# Nanobody substitutions against an Arm DNA-binding domain-containing protein

The target was an Arm DNA-binding domain-containing protein from Dysgonomonadaceae.

Target sequence: MKSTYRVLFYIRKTRPNKDGLVTIAIRITIDGESIEFNPKLFVNPLIWNPIGRAEGRTKEAKEINDALDKIRSDLKNHYQEIYERDGFVTPEKLRDAYLGLDIQKLPYC

Starting nanobody, numbered sequentially along the chain: QVQLQESGGGLVQAGGSLRLSCAASGSISRTSATTWYRQAPGKQREWVATMFLNILRQYASSVEGRFTLSRDNAKNTVYLQMNSLKPEDTAVYYCNLFQKLRDYWGQGTQVTVSS

Predicted starting complex, target first:
């Protein structure tokens, strides 16, 4: 059986800010377990496609999708590193590695 | 833990330019978001601009086309270049850094645009 790994970008039902923007949330799902977090990334909901992309050929859409692609790539790299180290990956461990929350103190002496 | 220091404010005539700096006392995470807010006397603090992942730069409609974000990672500093300044841009400008699920705030820098 293969491990499953999925990342979803979605907008939350929140009040738009003064410029009509809403936040994008990240859901990581690994083997049926999920975690969600808010990277404080914003998008115009009118261009948001529920598949997890901004639509259109505008600079705004391109920059949002470039940021999403970077996040997806970084998460995948952390997933692979954790899997090679530990033999399994949890969503919380992946989130923490991506956010730098699991960095140990490494004083050089 | 991380301390922020804004600088570069001052008095300028309408149509002029200023460059604000937000210097962090420690490393800025690659997964951080840096945001500028401003607050004029008697008004609510308003969002001005956000830099996300050094890739996406978003601006309030009131400043788009006039303000530009940039970052110098070696100096752990984010900049806000403000061109074509208007009297309504007069405010205290605050830098916010969101990283590692925490918000860090500077004390602000005054920008005054005279007509």
């Amino acid at each position: 059986m293969k491990s499953t790994y999925r990342v979803l970008f979605y907008i939350r039902k929140t009040r738009p800010n003064k410029d009509g923007l809403v936040t994008i949330a990240i859901r990581i799902t690994i083997d049926g377990e999920s975690i969600e977090f808010n990277p404080k990334l914003f998008v115009n909901p009118l261009i948001w496609n529920p598949i997890g992309r901004a639509e259109g050929r505008t600079k705004e859409a391109k920059e949002i999708n470039d940021a999403l692609d970077k996040i997806r790539s970084d998460l995948k790299n952390h997933y692979q590193e954790i899997y090679e180290r530990d033999g399994f990956v949890t969503p919380e461990k992946l989130r923490d590695a991506y956010l730098g929350l699991d960095i140990q103190k490494l004083p050089y002496c | 833990q991380v301390q922020l220091q804004e600088s570069g404010g001052g008095l300028v005539q309408a149509g002029g330019s200023l460059r604000l700096s937000c210097a962090a006392s420690g490393s800025i995470s690659r997964t951080s978001a840096t945001t500028w807010y401003r607050q004029a006397p008697g008004k609510q603090r308003e969002w001005v601009a956000t830099m996300f992942l050094n890739i996406l730069r978003q601006y309030a409609s009131s400043v788009e086309g006039r303000f530009t974000l940039s970052r110098d990672n070696a100096k752990n500093t984010v900049y806000l270049q403000m061109n074509s300044l208007k009297p309504e841009d007069t405010a205290v400008y605050y830098c916010n850094l969101f990283q590692k699920l925490r918000d860090y705030w500077g004390q602000g820098t005054q920008v005054t645009v005279s007509s």

All structures and effects on binding below were a prediction model's estimates, not measurements.

## Round 1: A33→I + R57→K + F98→D

A33→I + R57→K + F98→D likely made a poorer binder than the starting design, the first reference. Binder F98 had rested against target K40, while the other two positions only grazed the target. Aspartate could in principle pair with that lysine, but the variant had no reliable pose.

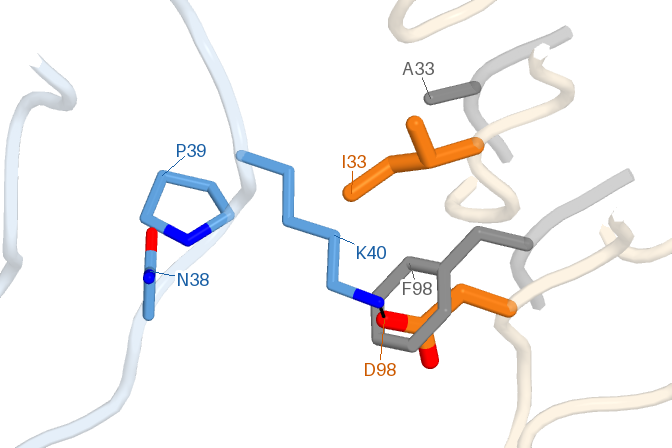
Binder F98→D and A33→I near target N38, P39 and K40, with old side chains gray, new ones orange and target residues blue. These views use one predicted model apiece and draw its polar contacts as dashes; the description keeps to bonds found in a majority of the models.

## Round 2: A33→G + L56→T

With A33→G + L56→T, the binder was predicted to grip far worse. Binder L56 had lain against target E63 and I64. Threonine offers less hydrophobic surface and glycine loosens the backbone, so either could explain why no clear pose emerged.

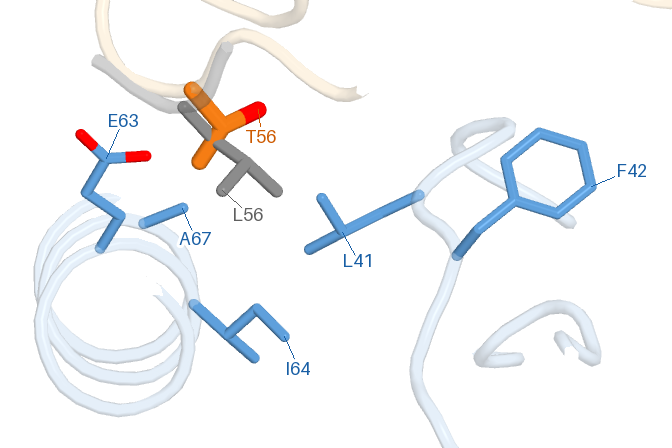
Binder L56→T near target L41, E63 and I64.

## Round 3: A33→G + F98→S

The model suggested that A33→G + F98→S lowered affinity. Both substitutions shrank binder side chains beside target K40, possibly uncovering the hydrocarbon stem of that lysine, although the new placement was uncertain.

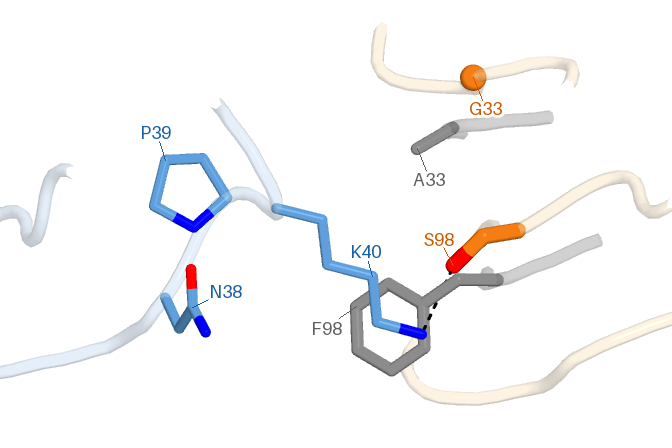
Binder F98→S and A33→G near target P39 and K40.

## Round 4: R30→P + I55→N

R30→P + I55→N likely gave a much poorer binder. Binder I55 had touched target A67 and K70, whereas binder R30 had no steady partner. With the pose unresolved, lost packing and a proline-distorted CDR1 were both plausible causes.

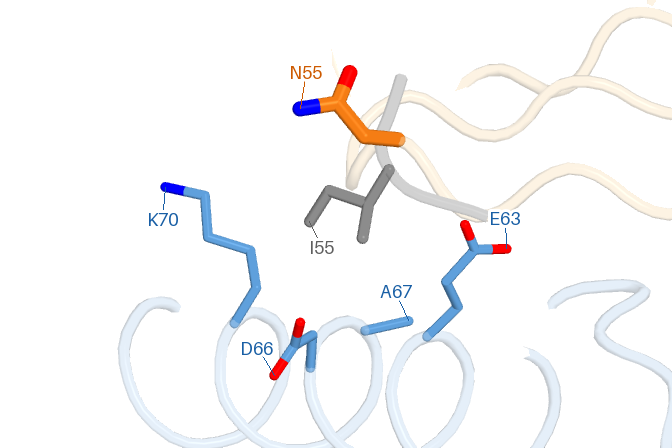
Binder I55→N, overlaid on the reference pose, near target A67 and K70.

## Round 5: L53→I + L101→F

With L53→I + L101→F, the modelled grip was far weaker. Binder L53 had met target I71, and binder L101 had met target L99 and L101. Both replacements were hydrophobic, yet the variant docked unconvincingly, suggesting that shape mattered at one or both sites.

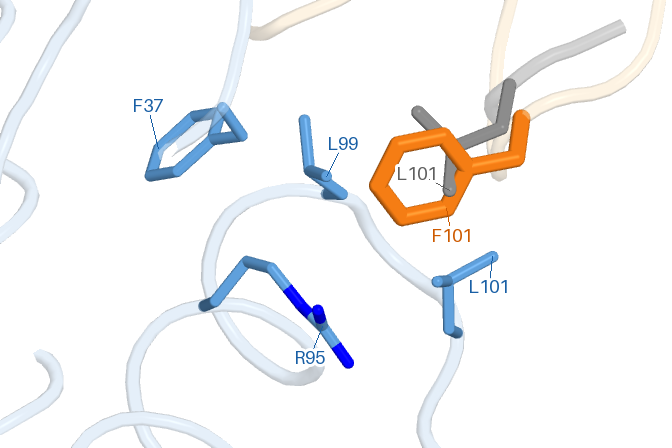
Binder L101→F near target R95, L99 and L101.

## Round 6: T31→N + F98→Y

T31→N + F98→Y left predicted affinity lower than before. Binder T31 had leaned on target Y98, and binder F98 on target K40. Tyrosine kept the ring while asparagine lost threonine's methyl group, but no dependable pose showed which mattered.

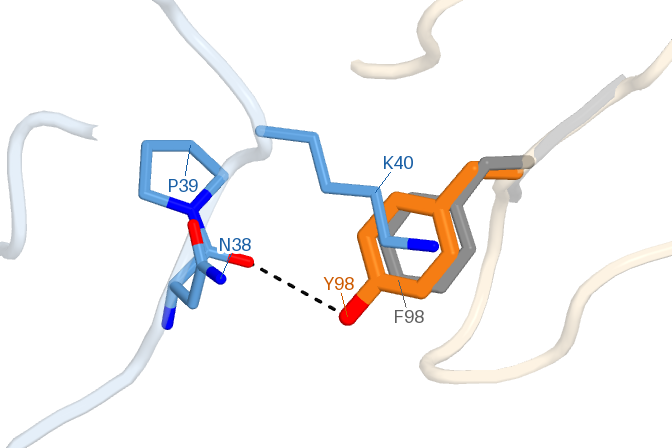
Binder F98→Y near target N38, P39 and K40.

## Round 7: L56→P + K100→Y

L56→P + K100→Y likely produced a far poorer binder. Binder L56 had contacted target E63 and I64, and binder K100 had contacted target L101. Proline may have strained CDR2, though the new contacts could not be established.

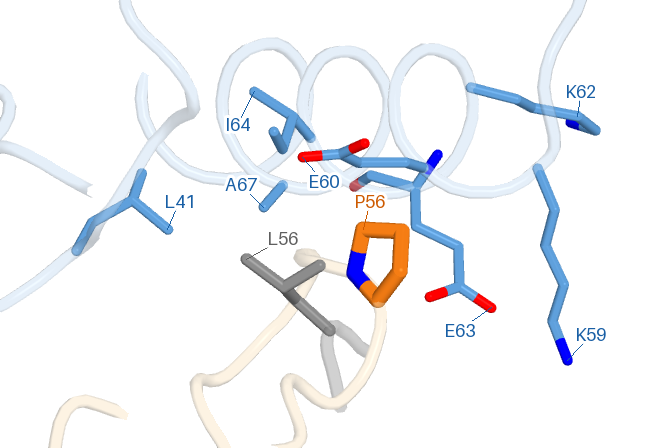
Binder L56→P, overlaid on the reference pose, near target E63 and I64.

## Round 8: T31→S + F52→I + F98→Y

With T31→S + F52→I + F98→Y, the binder was expected to hold less well. Binder F52 had reached target P39, K40, L41, A67 and I71, and serine removed a methyl group beside target Y98. The uncertain pose left the cause open.

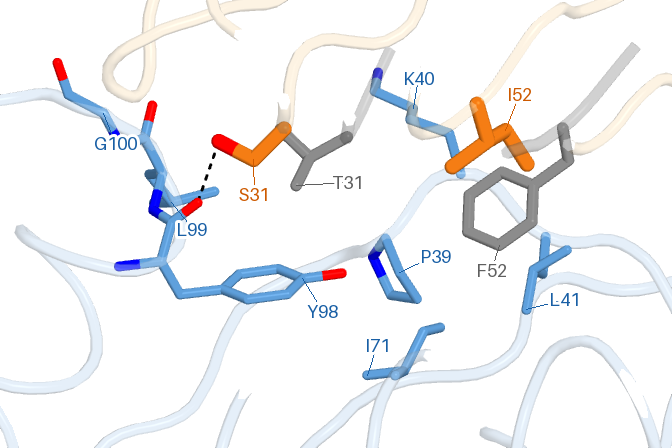
Binder F52→I and T31→S near target K40, L41, I71 and Y98.

## Round 9: Q58→W + K100→M + D103→W

The model put affinity far lower after Q58→W + K100→M + D103→W. Binder Q58 had hydrogen-bonded to the backbone of target F42, and binder D103 had formed a salt bridge with target K40. Bulky, neutral tryptophans probably replaced neither interaction, and methionine removed a charge beside target L101. No credible pose emerged.

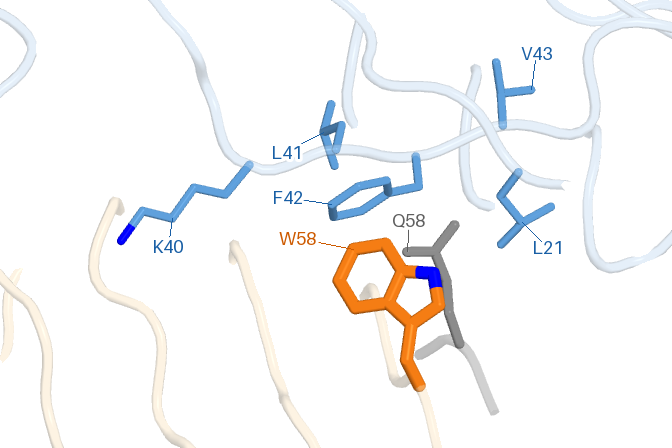
Binder Q58→W near target L21, L41 and F42.

## Round 10: S29→L + T31→A + Q58→H

S29→L + T31→A + Q58→H likely weakened the binder greatly. Binder S29 had no steady contact, but alanine shortened the side chain against target Y98, and histidine may have missed the backbone of target F42. The pose was too uncertain to check either idea.

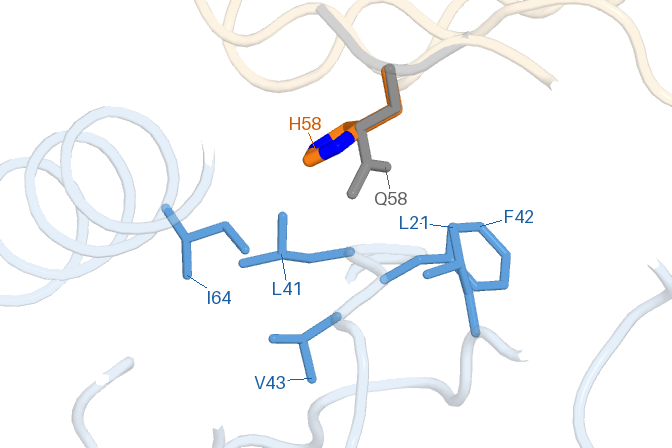
Binder Q58→H, overlaid on the reference pose, near target L41 and F42.

## Round 11: I55→Q + D103→W

With I55→Q + D103→W, the predicted grip was much worse. The binder gave up a hydrophobic side chain beside target A67 and K70, along with the charge that paired with target K40. It could not be placed reliably, and the starting design remained the reference.

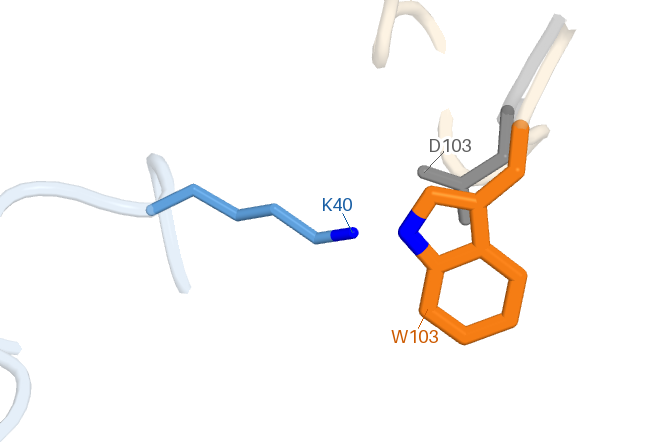
Binder D103→W, overlaid on the reference pose, near target K40.

## Round 12: F52→I + F98→Y

F52→I + F98→Y likely made a better binder, which became the reference. Binder I52 lay against target K40 and L41, and binder Y98 kept the contact with K40. Binder W47 gained a contact with target F42, while binder D103 lost its salt bridge. Round 8 differed only by T31→S, so serine was the liability there, perhaps for lack of the methyl group.

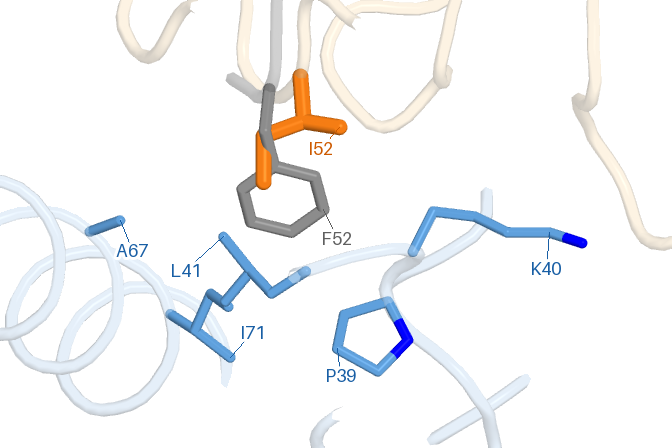
Binder F52→I near target K40, L41, A67 and I71.

## Round 13: I52→P + N54→D

The model suggested that I52→P + N54→D raised affinity greatly, and both were carried forward. Binder P52 kept the contact with target L41 but not K40, and binder position 54 had no steady partner before or after. The contacts did not explain the gain.

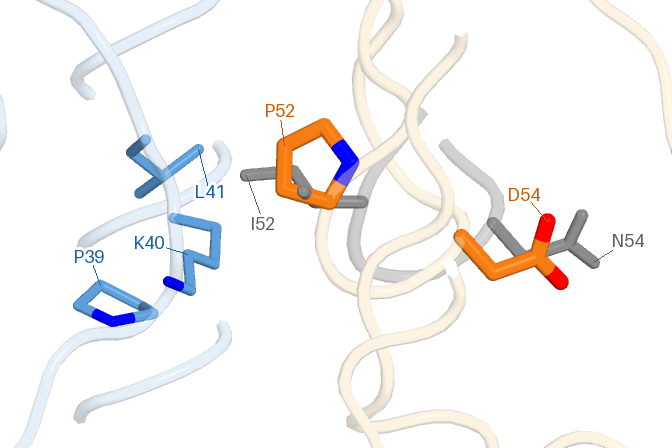
Binder I52→P and N54→D near target P39, K40 and L41.

## Round 14: S29→V + R30→H

With S29→V + R30→H, the binder was predicted to grip about the same, and the reference stood. Binder R30 had paired with target D74 while sitting near the like charge of target K70. Histidine only grazed D74, so lost attraction and relieved repulsion may have cancelled. Binder position 29 lost just a faint contact with target L99.

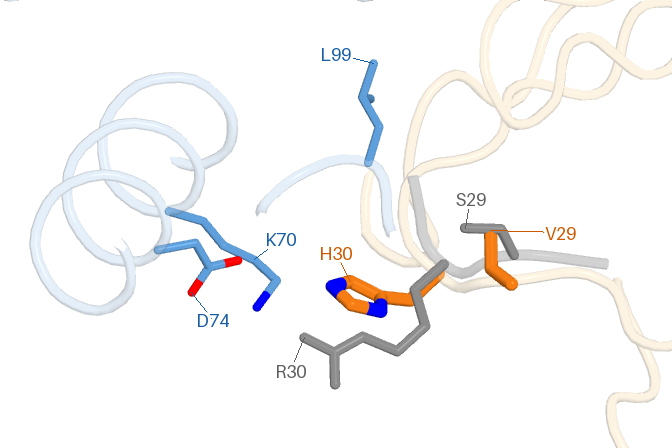
Binder R30→H and S29→V near target K70, D74 and L99.

## Round 15: I55→N + L56→V + K100→R

I55→N + L56→V + K100→R left computed affinity far lower. Binder I55 had touched target A67 and K70, and binder L56 had touched target L41 and E63. Binder K100 had lain along target G100 and L101, hydrogen-bonding to the G100 backbone. Arginine's broader tip may have fitted poorly there, but the pose was unresolved.

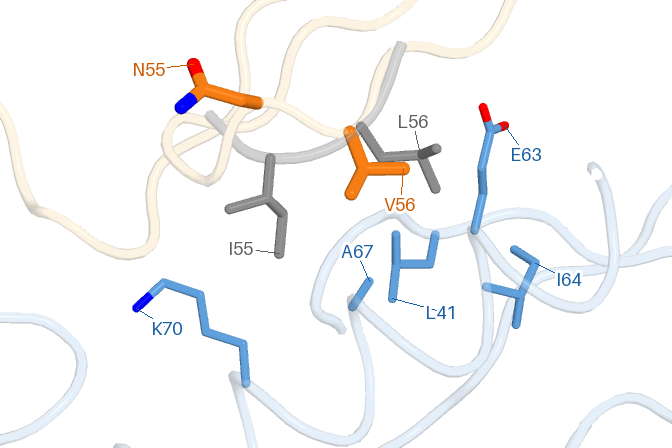
Binder L56→V and I55→N, overlaid on the reference pose, near target L41, E63, A67 and K70.

## Round 16: P52→I + I55→N + L56→V

P52→I + I55→N + L56→V likely improved the binder and gave the new reference. Binder I52 regained target K40, binder V56 met target A67, and binder L53 picked up target K70, while binder N55 had no steady contact. Round 15 shared two of these substitutions, so the different outcome came from restoring I52, keeping K100, or both.

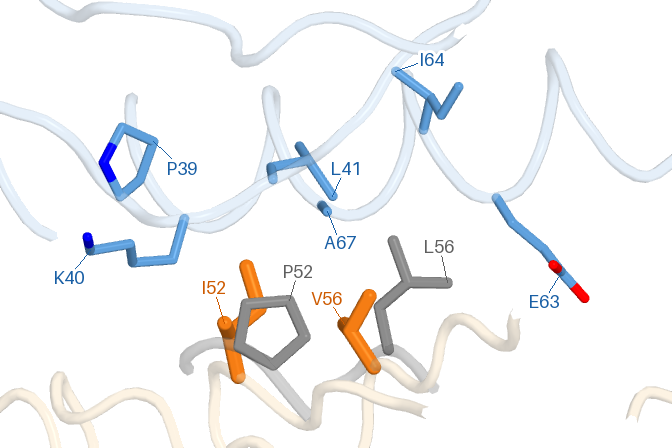
Binder P52→I and L56→V near target K40, L41, E63 and A67.

## Round 17: T31→E + L53→I

With T31→E + L53→I, the expected grip was far worse. Binder T31 had rested on target Y98 and L99, and binder L53 on target A67, K70 and I71. No trustworthy pose emerged, but a charge against hydrophobic residues or altered branching against the helix could each have been costly.

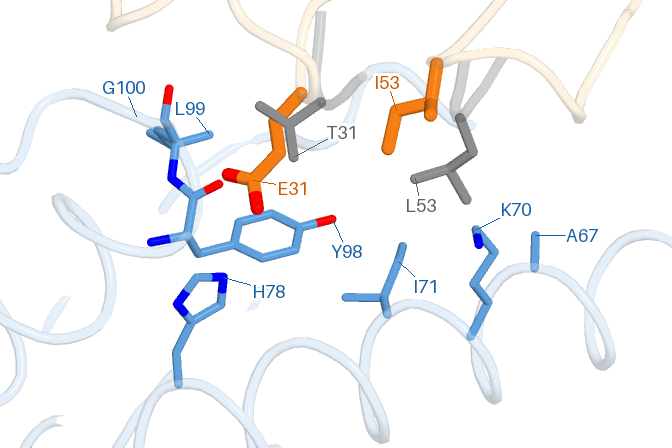
Binder L53→I and T31→E, overlaid on the reference pose, near target A67, I71, Y98 and L99.

## Round 18: S29→Q + I52→Y

The model suggested that S29→Q + I52→Y cut affinity sharply. Binder S29 had only brushed target L99, whereas binder I52 sat against target K40 and L41. Phenylalanine had fitted at 52 in the starting design, so tyrosine's hydroxyl or the altered CDR2 may have been the obstacle, though the variant's placement was unclear.

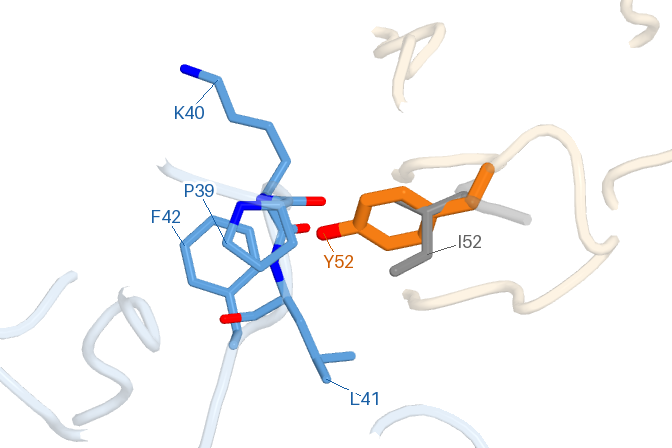
Binder I52→Y, overlaid on the reference pose, near target P39, K40 and L41.

## Final design: F52→I + N54→D + I55→N + L56→V + F98→Y

The best design came from round 16. It had a confidently modelled interface and was predicted to bind far better than the start.

Final sequence: QVQLQESGGGLVQAGGSLRLSCAASGSISRTSATTWYRQAPGKQREWVATMILDNVRQYASSVEGRFTLSRDNAKNTVYLQMNSLKPEDTAVYYCNLYQKLRDYWGQGTQVTVSS

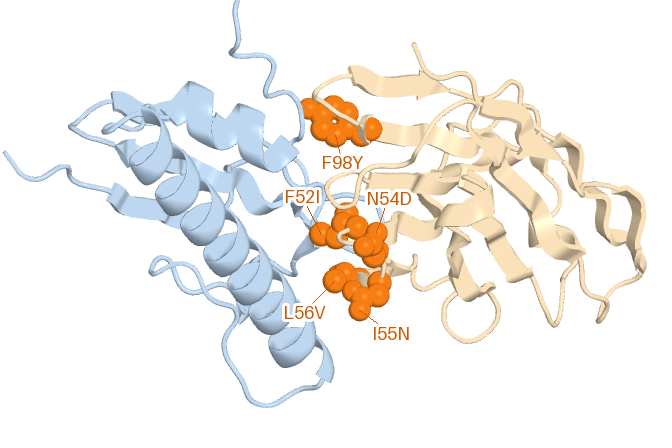
The final complex, with the target pale blue, the binder pale orange and side chains that differ from the start as orange spheres.

## What the predictions favored

Against target K40 and L41, the predictions favored compact isoleucine or proline at binder position 52, with an aromatic ring at 98 beside the lysine. Binder L53 and V56 supplied aliphatic contacts to the helix around target A67. The best designs also carried binder D54, though its effect was never isolated.

Around this center, binder T31, K100 and L101 covered the largely hydrophobic target stretch from Y98 to L101, and binder W47 lay on target L21 and F42. Polar binder residues Q58 and S61 hydrogen-bonded to the target's F42 backbone and D19, respectively.

The clearest thing to avoid was binder T31→S. The predictions also disfavored every variant carrying L53→I, I52→Y or D103→W, lacking the ring at 98, or replacing T31, A33, Q58, K100 or L101, although those binder substitutions were only tried alongside others.